Study Questions on a Minibinder for an Archaeal Cupin-Domain Protein

How does a small helical protein hold a surface that offers greasy patches, charges of both signs, and a stretch of glycine with no side chains to grip? That is the problem posed by the target, the sugar 3,4-ketoisomerase QdtA cupin domain-containing protein from a Nitrosopumilaceae archaeon. Greasy patches want to be covered, charges want opposite partners, and glycines offer only backbone and a flat surface.

Target sequence: MKPPRVEDLPRRIDLERHVTRSTGDRAPNGHLTVVWRDWDEILDHPPRMVYLTSVDKGGRKGPHLHLRRNSYFLCTGGAVVFVIRTGGGYQEIKLSESDAAMVYVPRNFASAHVNISDGPSQVLALADLAWRPDDNEMENVEFDGYDWGKWAAGAG

Starting binder, 86 residues: GLKLSAKDFINILYAWADAYVKYYPGKKGVAEEDGKDILSALKKYLGNANFASYFSDDELKELKKIAKGKDPAEAVKNLLAFLKRR

A model of the two together, with the target as the first chain:
């Protein structure tokens, strides 16, 4: 295992996005967002598991601490805020379905995400370590003193 | 090029040290070698001017002593205690 590196900090990662066009009249008809491809160097930890997770309105996933897994998260539905515990506080990163971006959460940085939209939220995750039934590398943790309620009143 | 602030280096060390102290040796996700890797990172960071200039001379002496610790588990525990005092 390597010593910690600069890439081992939580951060927002901007993704490549292209306007797509109809073949007939060439009118804009959507977008293509590149989440991952094998020759891109924006992911230091290529995925070994890709999954979707949803959170109902008013809900939260985590906080979780991964001792080995590095994860990249994209919001594919609604809007969320990622809350990541750092050495003296919390880093908060908002993503919505309209953002061409991911949040990187490296191992040893406990994190949660809160649904801040008016409906269900959905997150696509790319993880460099696949979940296994007997894998003892993840912990449920508490963010003592963190005010989760601030997202309930002003969510969105 | 390294563009990290001292606070960034501290955040990395804190996250790794906190996990190690809390879960080693009982958790399979944390190995003895993680303790050595944390100390190796500390030693490297002490050579970085942005990190080193953040601390007083007495603090640097303490961190250098911690980085040379022969028992990684005890040294990382001392590192975490140091980081918590700030």
């Amino acid at each position: 295992m390597k010593p910690p590196r600069v890439e081992d900090l939580p951060r927002r990662i901007d993704l490549e996005r292209h306007v797509t066009r109809s073949t007939g009249d060439r009118a804009p008809n959507g977008h293509l967002t590149v989440v991952w491809r094998d020759w891109d160097e924006i992911l230091d930890h290529p995925p070994r598991m890709v999954y979707l997770t949803s959170v109902d309105k008013g809900g939260r996933k985590g906080p979780h601490l991964h001792l080995r897994r590095n994860s990249y998260f994209l919001c594919t539905g609604g809007a969320v805020v990622f809350v990541i515990r750092t050495g003296g506080g919390y880093q908060e990163i908002k993503l919505s379905e309209s953002d061409a971006a991911m949040v990187y959460v490296p191992r040893n940085f406990a994190s949660a995400h809160v649904n801040i939209s008016d409906g269900p939220s959905q997150v696509l995750a790319l993880a460099d370590l696949a979940w296994r039934p007997d894998d003892n590398e993840m912990e449920n943790v508490e963010f003592d003193g963190y005010d989760w309620g601030k997202w309930a009143a002003g969510a969105g | 090029g390294l563009k990290l602030s001292a606070k960034d280096f501290i955040n990395i060390l804190y996250a790794w040290a906190d996990a190690y102290v809390k879960y080693y040796p009982g958790k399979k996700g944390v190995a003895e070698e993680d303790g050595k890797d944390i100390l190796s990172a500390l030693k490297k960071y002490l050579g970085n001017a942005n990190f080193a200039s953040y601390f007083s001379d007495d603090e640097l002496k303490e961190l250098k002593k911690i980085a040379k610790g022969k028992d990684p588990a005890e040294a990382v525990k001392n590192l975490l205690a140091f980081l918590k005092r700030r």

On the target, Val6, Leu9, Leu65, Leu67 and Phe109 supply the greasy surface. Arg68, Arg85 and Arg107 are positive, Glu7 and Glu139 are negative, and Gly87 and Gly88 form the bare stretch. The starting binder meets them mostly through its first helix, helped by a loop around Lys27 and by its second helix. All structures and binding effects here are computed predictions; none has been measured. Each design alters the running best, and its changes are kept only if it is predicted to bind better.

True or false: p.Asp8Ala + p.Tyr14Phe + p.Ala15Phe + p.Asp18Ser would cost the binder some of its binding to the target.
Prediction: True, and the loss is large. The model no longer places the binder confidently, so there are no new contacts to read. In the starting binder, Asp8 lies against target Leu9, Tyr14 against Gly87, and Ala15 against Asn108 and Phe109, while Asp18 has no steady contact. Bulky Phe15 may crowd a spot that held a small residue, but four changes share the blame. The starting binder remains the running best.

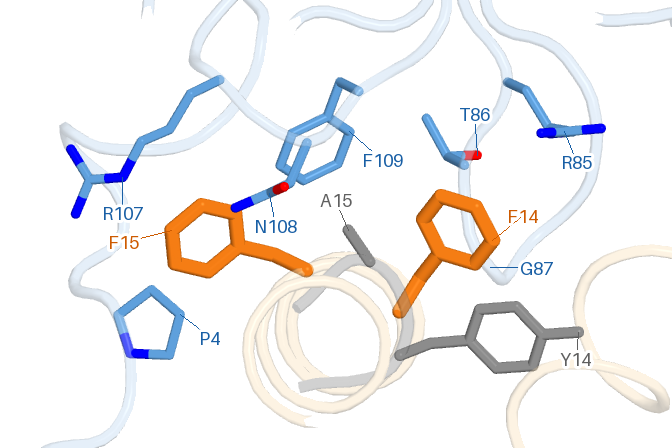
Close-up of p.Ala15Phe and p.Tyr14Phe, with the old side chains gray, the new ones orange, and target residues including Gly87, Asn108 and Phe109 blue. Only one of the repeated predictions is pictured each time, with dashes for its possible hydrogen bonds; the text counts only contacts that most of the models share.

Does p.Asn11Leu + p.Trp16Ile + p.Lys27Phe + p.Asp37Gln reduce the binder's affinity for the target?
Prediction: Yes, affinity seems to fall sharply, and again no reliable pose emerges. Before the changes, Asn11 hydrogen-bonds to the backbone of target Gly87, Trp16 covers Pro4, Arg107 and Asn108, Lys27 pairs with Glu139, and Asp37 rests on Pro3. Phe27 cannot replace the lost charge pairing, a likely part of the problem. None of the four changes is kept.

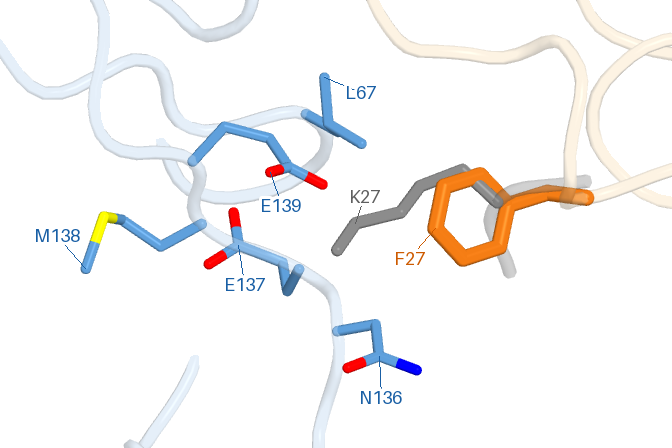
Close-up of p.Lys27Phe, with target residues Leu67, Asn136 and Glu139 among those drawn.

Does p.Leu4Arg + p.Ala15Ser give this binder better affinity for the target than the running best has?
Prediction: Yes, better affinity. Leu4, in the loop before the first helix, rests on target Val6; Arg4 instead hydrogen-bonds to the backbone of Glu7. On the helix, Ser15 gives up Asn108, keeps Phe109 and gains a hydrogen bond to the backbone of Gly87. Nearby, Asn11 now meets Thr86, Ile12 meets Glu7, and Tyr14 reaches Gly88. The new polar contacts plausibly help, though the pair cannot be separated. Both changes carry forward.

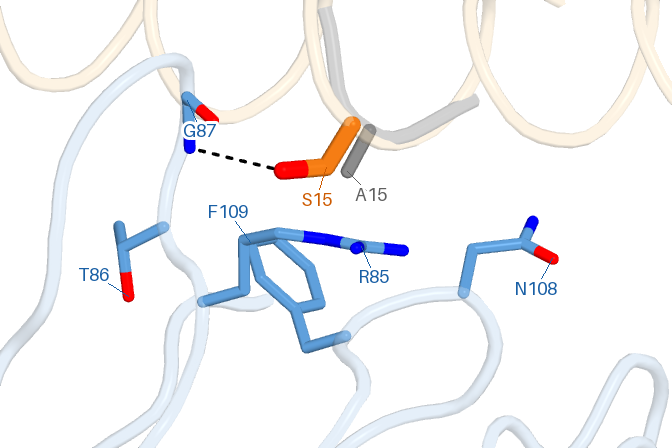
Close-up of p.Ala15Ser, with target residues Gly87, Asn108 and Phe109 among those drawn.

Is the p.Tyr14Trp variant worth synthesizing if my goal is tighter binding?
Prediction: Yes, likely worth it. Residue 14, on the first helix, covers target Gly87 and Gly88 both before and after, so the list of contacts alone does not explain the gain. The larger aromatic surface of Trp may cover the glycines better. This change stands alone, so the predicted benefit belongs to it, and Trp14 joins the running best.

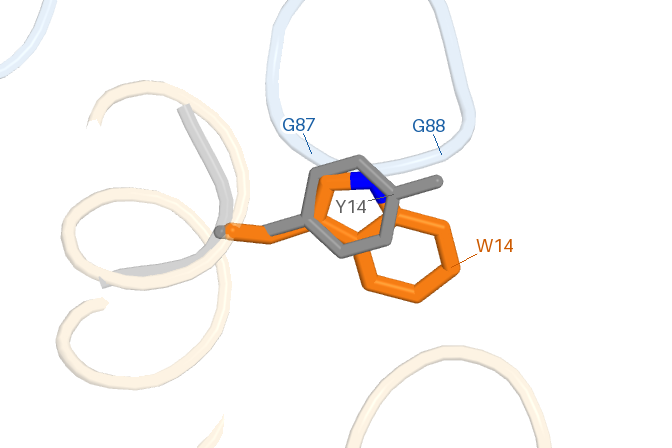
Close-up of p.Tyr14Trp over target residues Gly87 and Gly88.

Rate p.Trp14Tyr + p.Trp16Pro + p.Ala31Ser + p.Lys61Ala as positive, negative, or null for affinity.
Prediction: Negative, most likely. Tyr14 keeps Gly87 but loses Gly88. Trp16 had covered target Val6, Arg107 and Asn108, and Pro16 only grazes Asn108. Arg4 and Ser15 also lose their hydrogen bonds to the target's backbone, while Asn11 regains one to Gly87. Residues 31 and 61 have no steady contact either way. Proline fits poorly inside a helix, which may contribute. The running best is unchanged.

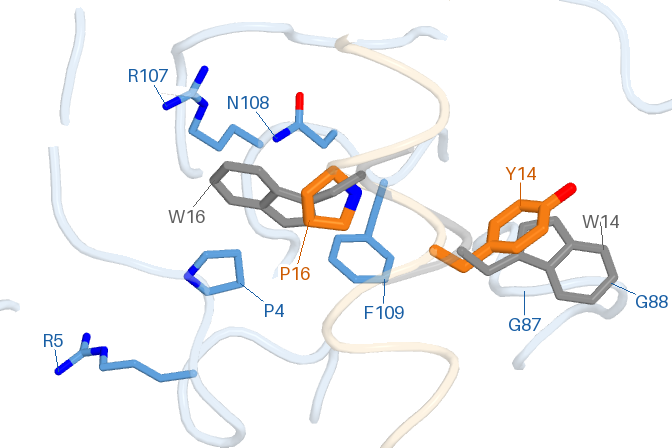
Close-up of p.Trp16Pro and p.Trp14Tyr, with target residues Gly87, Gly88, Arg107 and Asn108 among those drawn.

True or false: p.Ile12Arg + p.Trp16Tyr + p.Lys27Leu + p.Lys44Glu would cost the binder some of its binding to the target.
Prediction: True, much of the binding is lost, with no trustworthy pose. Ile12 had nestled among target Val6, Glu7, Asp8 and Leu9; Trp16 had covered Val6, Arg107 and Asn108. Lys27 and Lys44 had paired with Glu139 and Glu7. Losing two positive charges that face acids probably hurts, but the group cannot be untangled. All four are dropped.

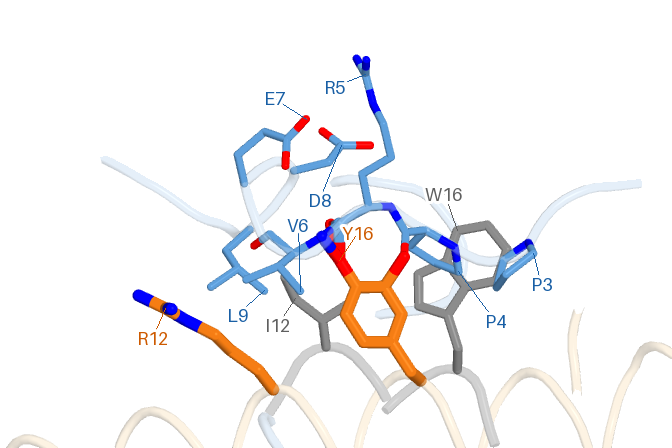
Close-up of p.Trp16Tyr and p.Ile12Arg, with target residues Val6, Glu7 and Leu9 among those drawn.

Does p.Ala31Met + p.Asp34Phe reduce the binder's affinity for the target?
Prediction: Yes, affinity seems to drop a great deal. Asp34, on the second helix, forms salt bridges with target Arg68 and Arg107; Phe34 lies on Leu67 and Asn108 instead. Met31 makes only slight contact with Leu67, where Ala31 had none. The binder shifts, and Asn11 leaves Thr86 and Gly87. Asp18 gains a salt bridge with Arg85, evidently not enough to compensate. Losing the acid opposite two arginines is a likely cause. Neither change is kept.

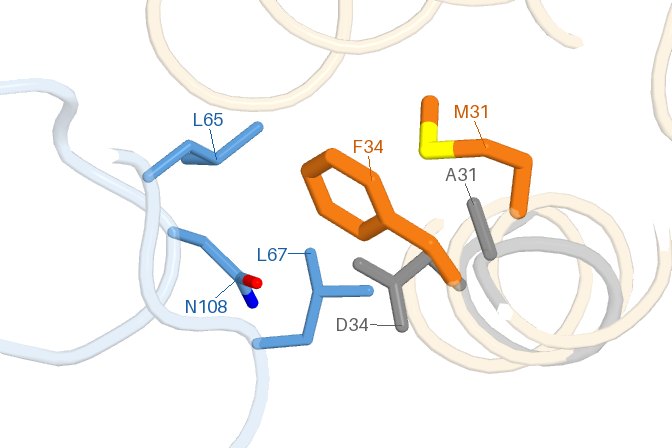
Close-up of p.Asp34Phe and p.Ala31Met, the old binder laid onto the new pose, with target residues Leu65, Leu67 and Asn108.

Does p.Lys22Gln give this binder better affinity for the target than the running best has?
Prediction: No, about equal affinity. Lys22, on the first helix, sits near target Arg85, a like charge, and Gln22 makes no steady contact. Removing that mild repulsion brings no visible gain, perhaps because the position contributes little. Lys22 stays.

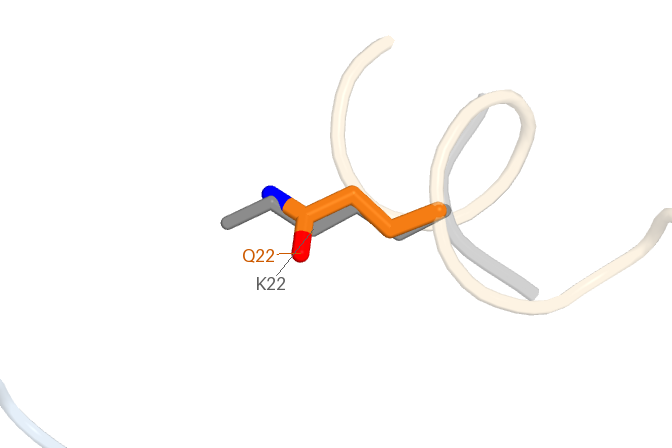
Close-up of p.Lys22Gln, with no target residue close enough to be drawn.

Is the p.Leu2Lys + p.Asp8Glu + p.Phe9Tyr + p.Asn11Asp variant worth synthesizing if my goal is tighter binding?
Prediction: Yes, likely worth it. The contacts say little about why: Glu8 still rests on target Leu9, Asp11 still meets Thr86 and Gly87, and residue 9 touches nothing steadily. Lys2 newly grazes Pro3, Glu7 and Asp8, where its positive charge could suit the two acids. No single change can claim the gain, and all four enter the running best.

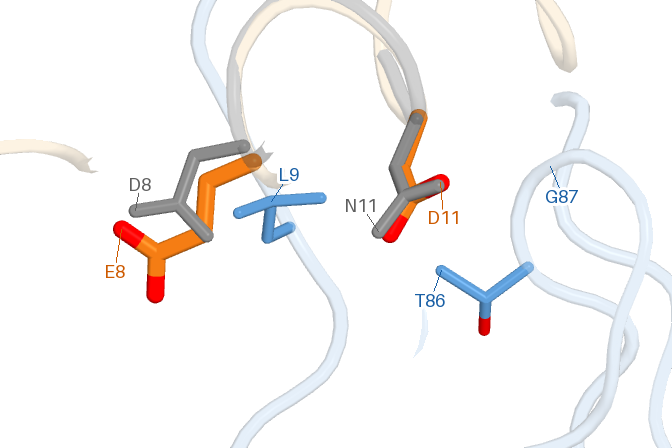
Close-up of p.Asn11Asp and p.Asp8Glu, with target residues Leu9, Thr86 and Gly87.

Rate p.Arg4Leu + p.Trp14Phe + p.Trp16Leu + p.Tyr45His as positive, negative, or null for affinity.
Prediction: Strongly negative, most likely, with no dependable pose. At stake are Arg4's hydrogen bond to the backbone of target Glu7, Trp14's cover over Gly87 and Gly88, Trp16's broad contact with Arg5, Val6, Arg107 and Asn108, and Tyr45's hydrogen bond to the backbone of Val6. Leu4 cannot make the side-chain hydrogen bond that Arg4 makes, one plausible loss among several. The running best holds.

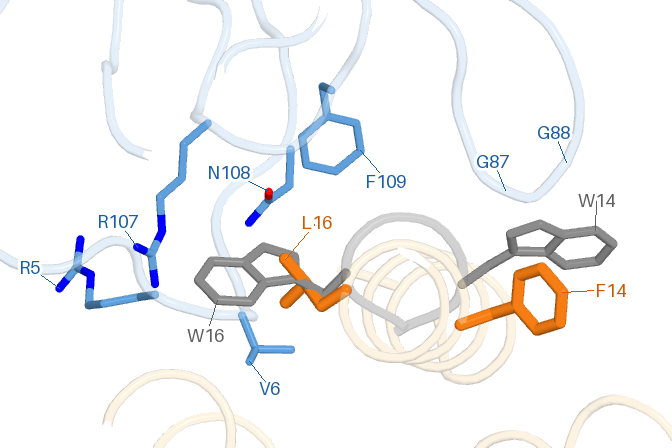
Close-up of p.Trp16Leu and p.Trp14Phe, with target residues Val6, Gly87, Gly88 and Arg107 among those drawn.

True or false: p.Arg4Lys would cost the binder some of its binding to the target.
Prediction: False; binding is retained, at about the same level. Lys4 keeps the hydrogen bond to the backbone of target Glu7 but gives up Arg4's contact with Leu9. The shared positive charge and hydrogen bond may be what matters here. With no clear gain, Arg4 stays.

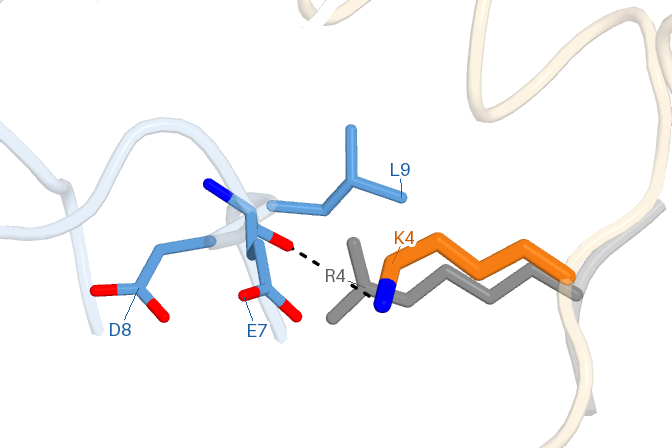
Close-up of p.Arg4Lys, with target residues Glu7, Asp8 and Leu9.

Does p.Ala19Arg + p.Lys27Gly reduce the binder's affinity for the target?
Prediction: Yes, affinity seems to fall steeply, and the pose cannot be trusted. Ala19 had fitted against target Asn108, while Lys27 had covered Leu67 and Asn136 and paired with Glu139. Gly27 has no side chain to do any of this, a likely contributor; the share due to Arg19 is unknown. Both changes are discarded.

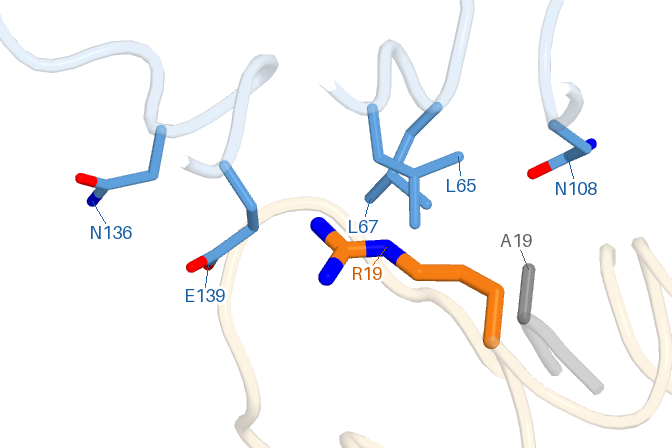
Close-up of p.Ala19Arg, with target residues Leu65, Leu67, Asn108 and Glu139 among those drawn.

Does p.Ile12Ala + p.Trp16Leu + p.Asp34Glu + p.Tyr45His give this binder better affinity for the target than the running best has?
Prediction: No, far poorer affinity. Ala12 keeps target Leu9 but loses Val6, Glu7 and Asp8. Leu16 gains Phe109 but loses Arg5 and Arg107. Glu34 keeps the salt bridge with Arg107 and adds a hydrogen bond to Asn108, while His45 trades a backbone hydrogen bond at Val6 for contact with Glu7. Smaller side chains at 12 and 16 probably cover less surface. The running best stands.

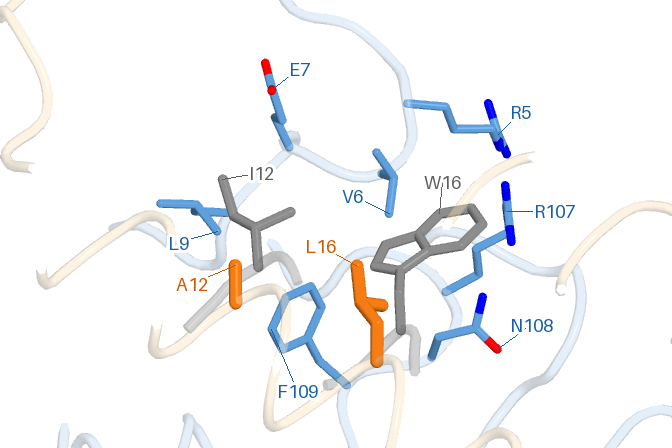
Close-up of p.Trp16Leu and p.Ile12Ala, with target residues Val6, Leu9, Arg107 and Phe109 among those drawn.

Is the p.Tyr23Lys + p.Val30Ile variant worth synthesizing if my goal is tighter binding?
Prediction: No, it probably binds worse. Lys23 gains a salt bridge with target Glu139 and keeps Leu67, but loses Leu65. Meanwhile Lys27 loses its own salt bridge with Glu139, so the new pairing seems to replace an old one rather than add to it. Ile30 slips off Leu67 and only brushes Arg68. Tyr23 and Val30 are retained.

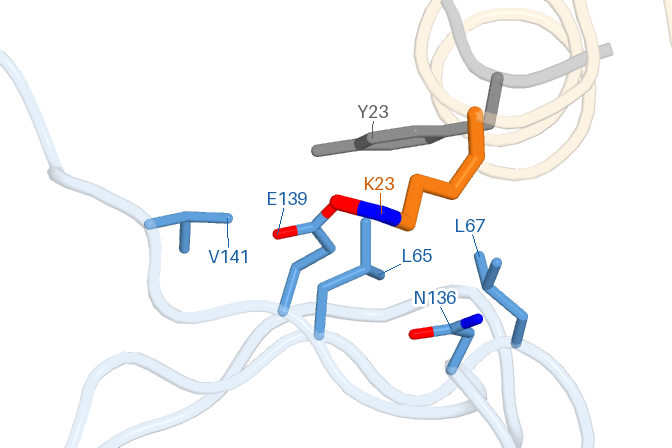
Close-up of p.Tyr23Lys, with target residues Leu65, Leu67 and Glu139 among those drawn.

Rate p.Asp34Arg as positive, negative, or null for affinity.
Prediction: Negative, most likely. Asp34's salt bridge with target Arg107 disappears, and Arg34 rests on Asn108. The binder shifts, Ile12 leaves Val6 and Glu7, and new salt bridges from Arg4 to Asp8 and from Asp18 to Arg85 do not make up the difference. Placing a positive charge near Arg107 likely causes repulsion. Asp34 stays.

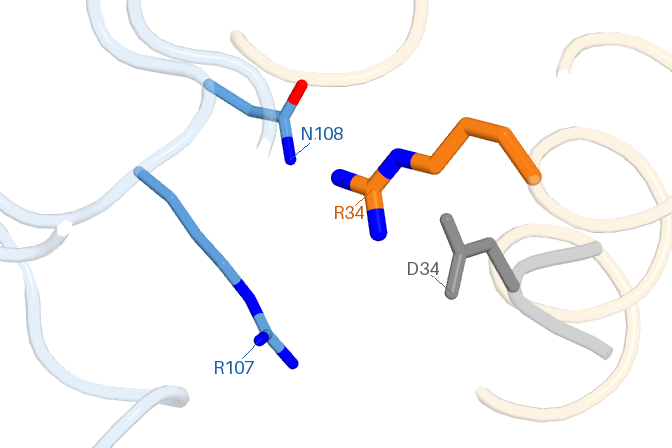
Close-up of p.Asp34Arg, with target residues Arg107 and Asn108.

True or false: p.Ser15Lys would cost the binder some of its binding to the target.
Prediction: True, and the loss is large, with no pose the model supports. Ser15 hydrogen-bonds to the backbone of target Gly87 and touches Phe109. Lys15 is much longer and charged, so it probably does not fit the space that suits Ser. As a single change, it carries the whole predicted penalty, and Ser15 is kept.

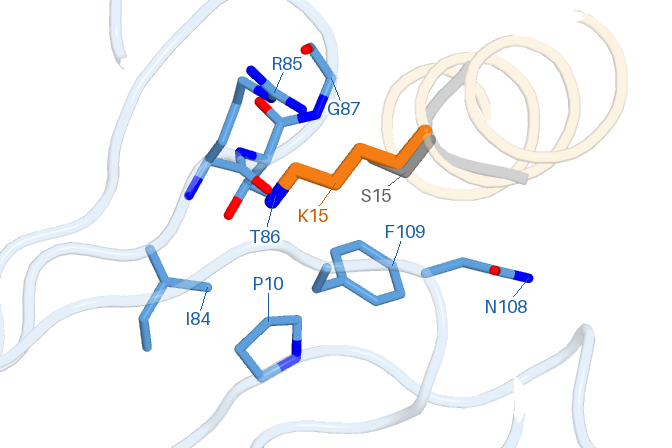
Close-up of p.Ser15Lys, the variant laid onto the earlier design's pose, with target residues Gly87, Asn108 and Phe109 among those drawn.

Does p.Asp11Asn + p.Trp14Tyr reduce the binder's affinity for the target?
Prediction: Yes, affinity seems to decrease greatly. Asn11 only skims target Leu9, Thr86, Gly87 and Phe109, and Tyr14 loses Gly88. Ile12 also leaves Val6 and Glu7, and Trp16 leaves Arg107, despite new salt bridges from Lys2 and Arg4 to Asp8. The smaller aromatic at 14 may cover less, but the two changes are not separated. Neither is adopted.

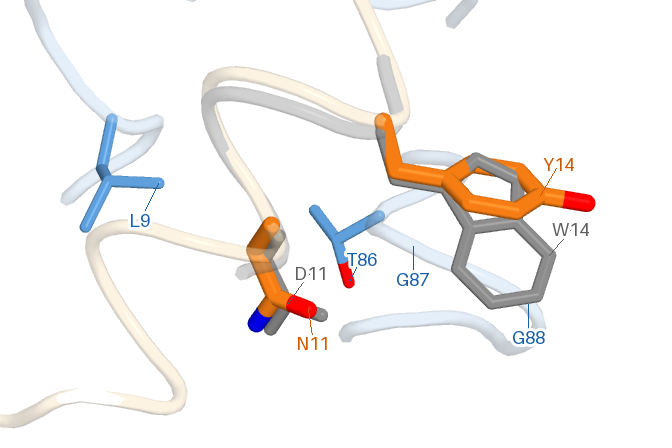
Close-up of p.Asp11Asn and p.Trp14Tyr, with target residues Leu9, Thr86, Gly87 and Gly88.

Does p.Glu8Asn + p.Asp11Ser + p.Lys27Leu + p.Tyr45Asp give this binder better affinity for the target than the running best has?
Prediction: No, much poorer affinity. Asn8 still meets target Leu9, but Ser11 makes only glancing contacts, Leu27 keeps Leu67 while losing Asn136 and Glu139, and Asp45 touches nothing steadily. The binder shifts, and Trp16 leaves Val6. The missing charge at 27 is a likely factor among several. All four are rejected.

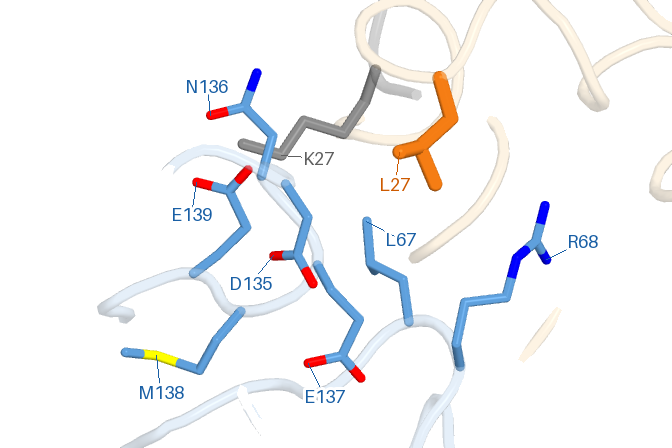
Close-up of p.Lys27Leu, with target residues Leu67, Asn136 and Glu139 among those drawn.

The overall best is therefore the design that added Lys2, Glu8, Tyr9 and Asp11 to the earlier Arg4, Trp14 and Ser15. It is predicted to bind far better than the starting binder.

Final binder: GKKRSAKEYIDILWSWADAYVKYYPGKKGVAEEDGKDILSALKKYLGNANFASYFSDDELKELKKIAKGKDPAEAVKNLLAFLKRR

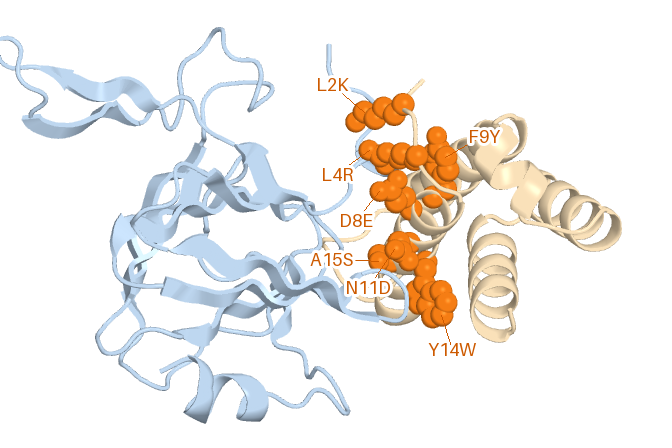
The whole final complex, target pale blue and binder pale orange, with side chains that differ from the start as orange spheres.

What does this target want from a binder? The predictions favor a large aromatic at 14 over Gly87 and Gly88, with Trp preferred to Tyr when tested alone. They favor a small polar Ser at 15, where Lys alone is very costly. They favor an acid at 34 facing Arg107, where Arg alone is harmful. At 4, Arg and Lys look equivalent, while 22 appears tolerant.

Other lessons are less certain because changes came together. Every design that replaces Lys27, Trp16 or Ile12 is predicted to bind worse, which favors keeping a positive charge near Glu139, a broad aromatic near Val6 and Arg107, and a greasy side chain near Val6 and Leu9. Tyr23 and Tyr45 also look worth keeping. Asp11 belongs to the best design, but its own contribution is unresolved. Above all, the predictions advise against putting bulk or charge into the tight spot at 15, positive charge opposite Arg107, or an uncharged residue opposite Glu139.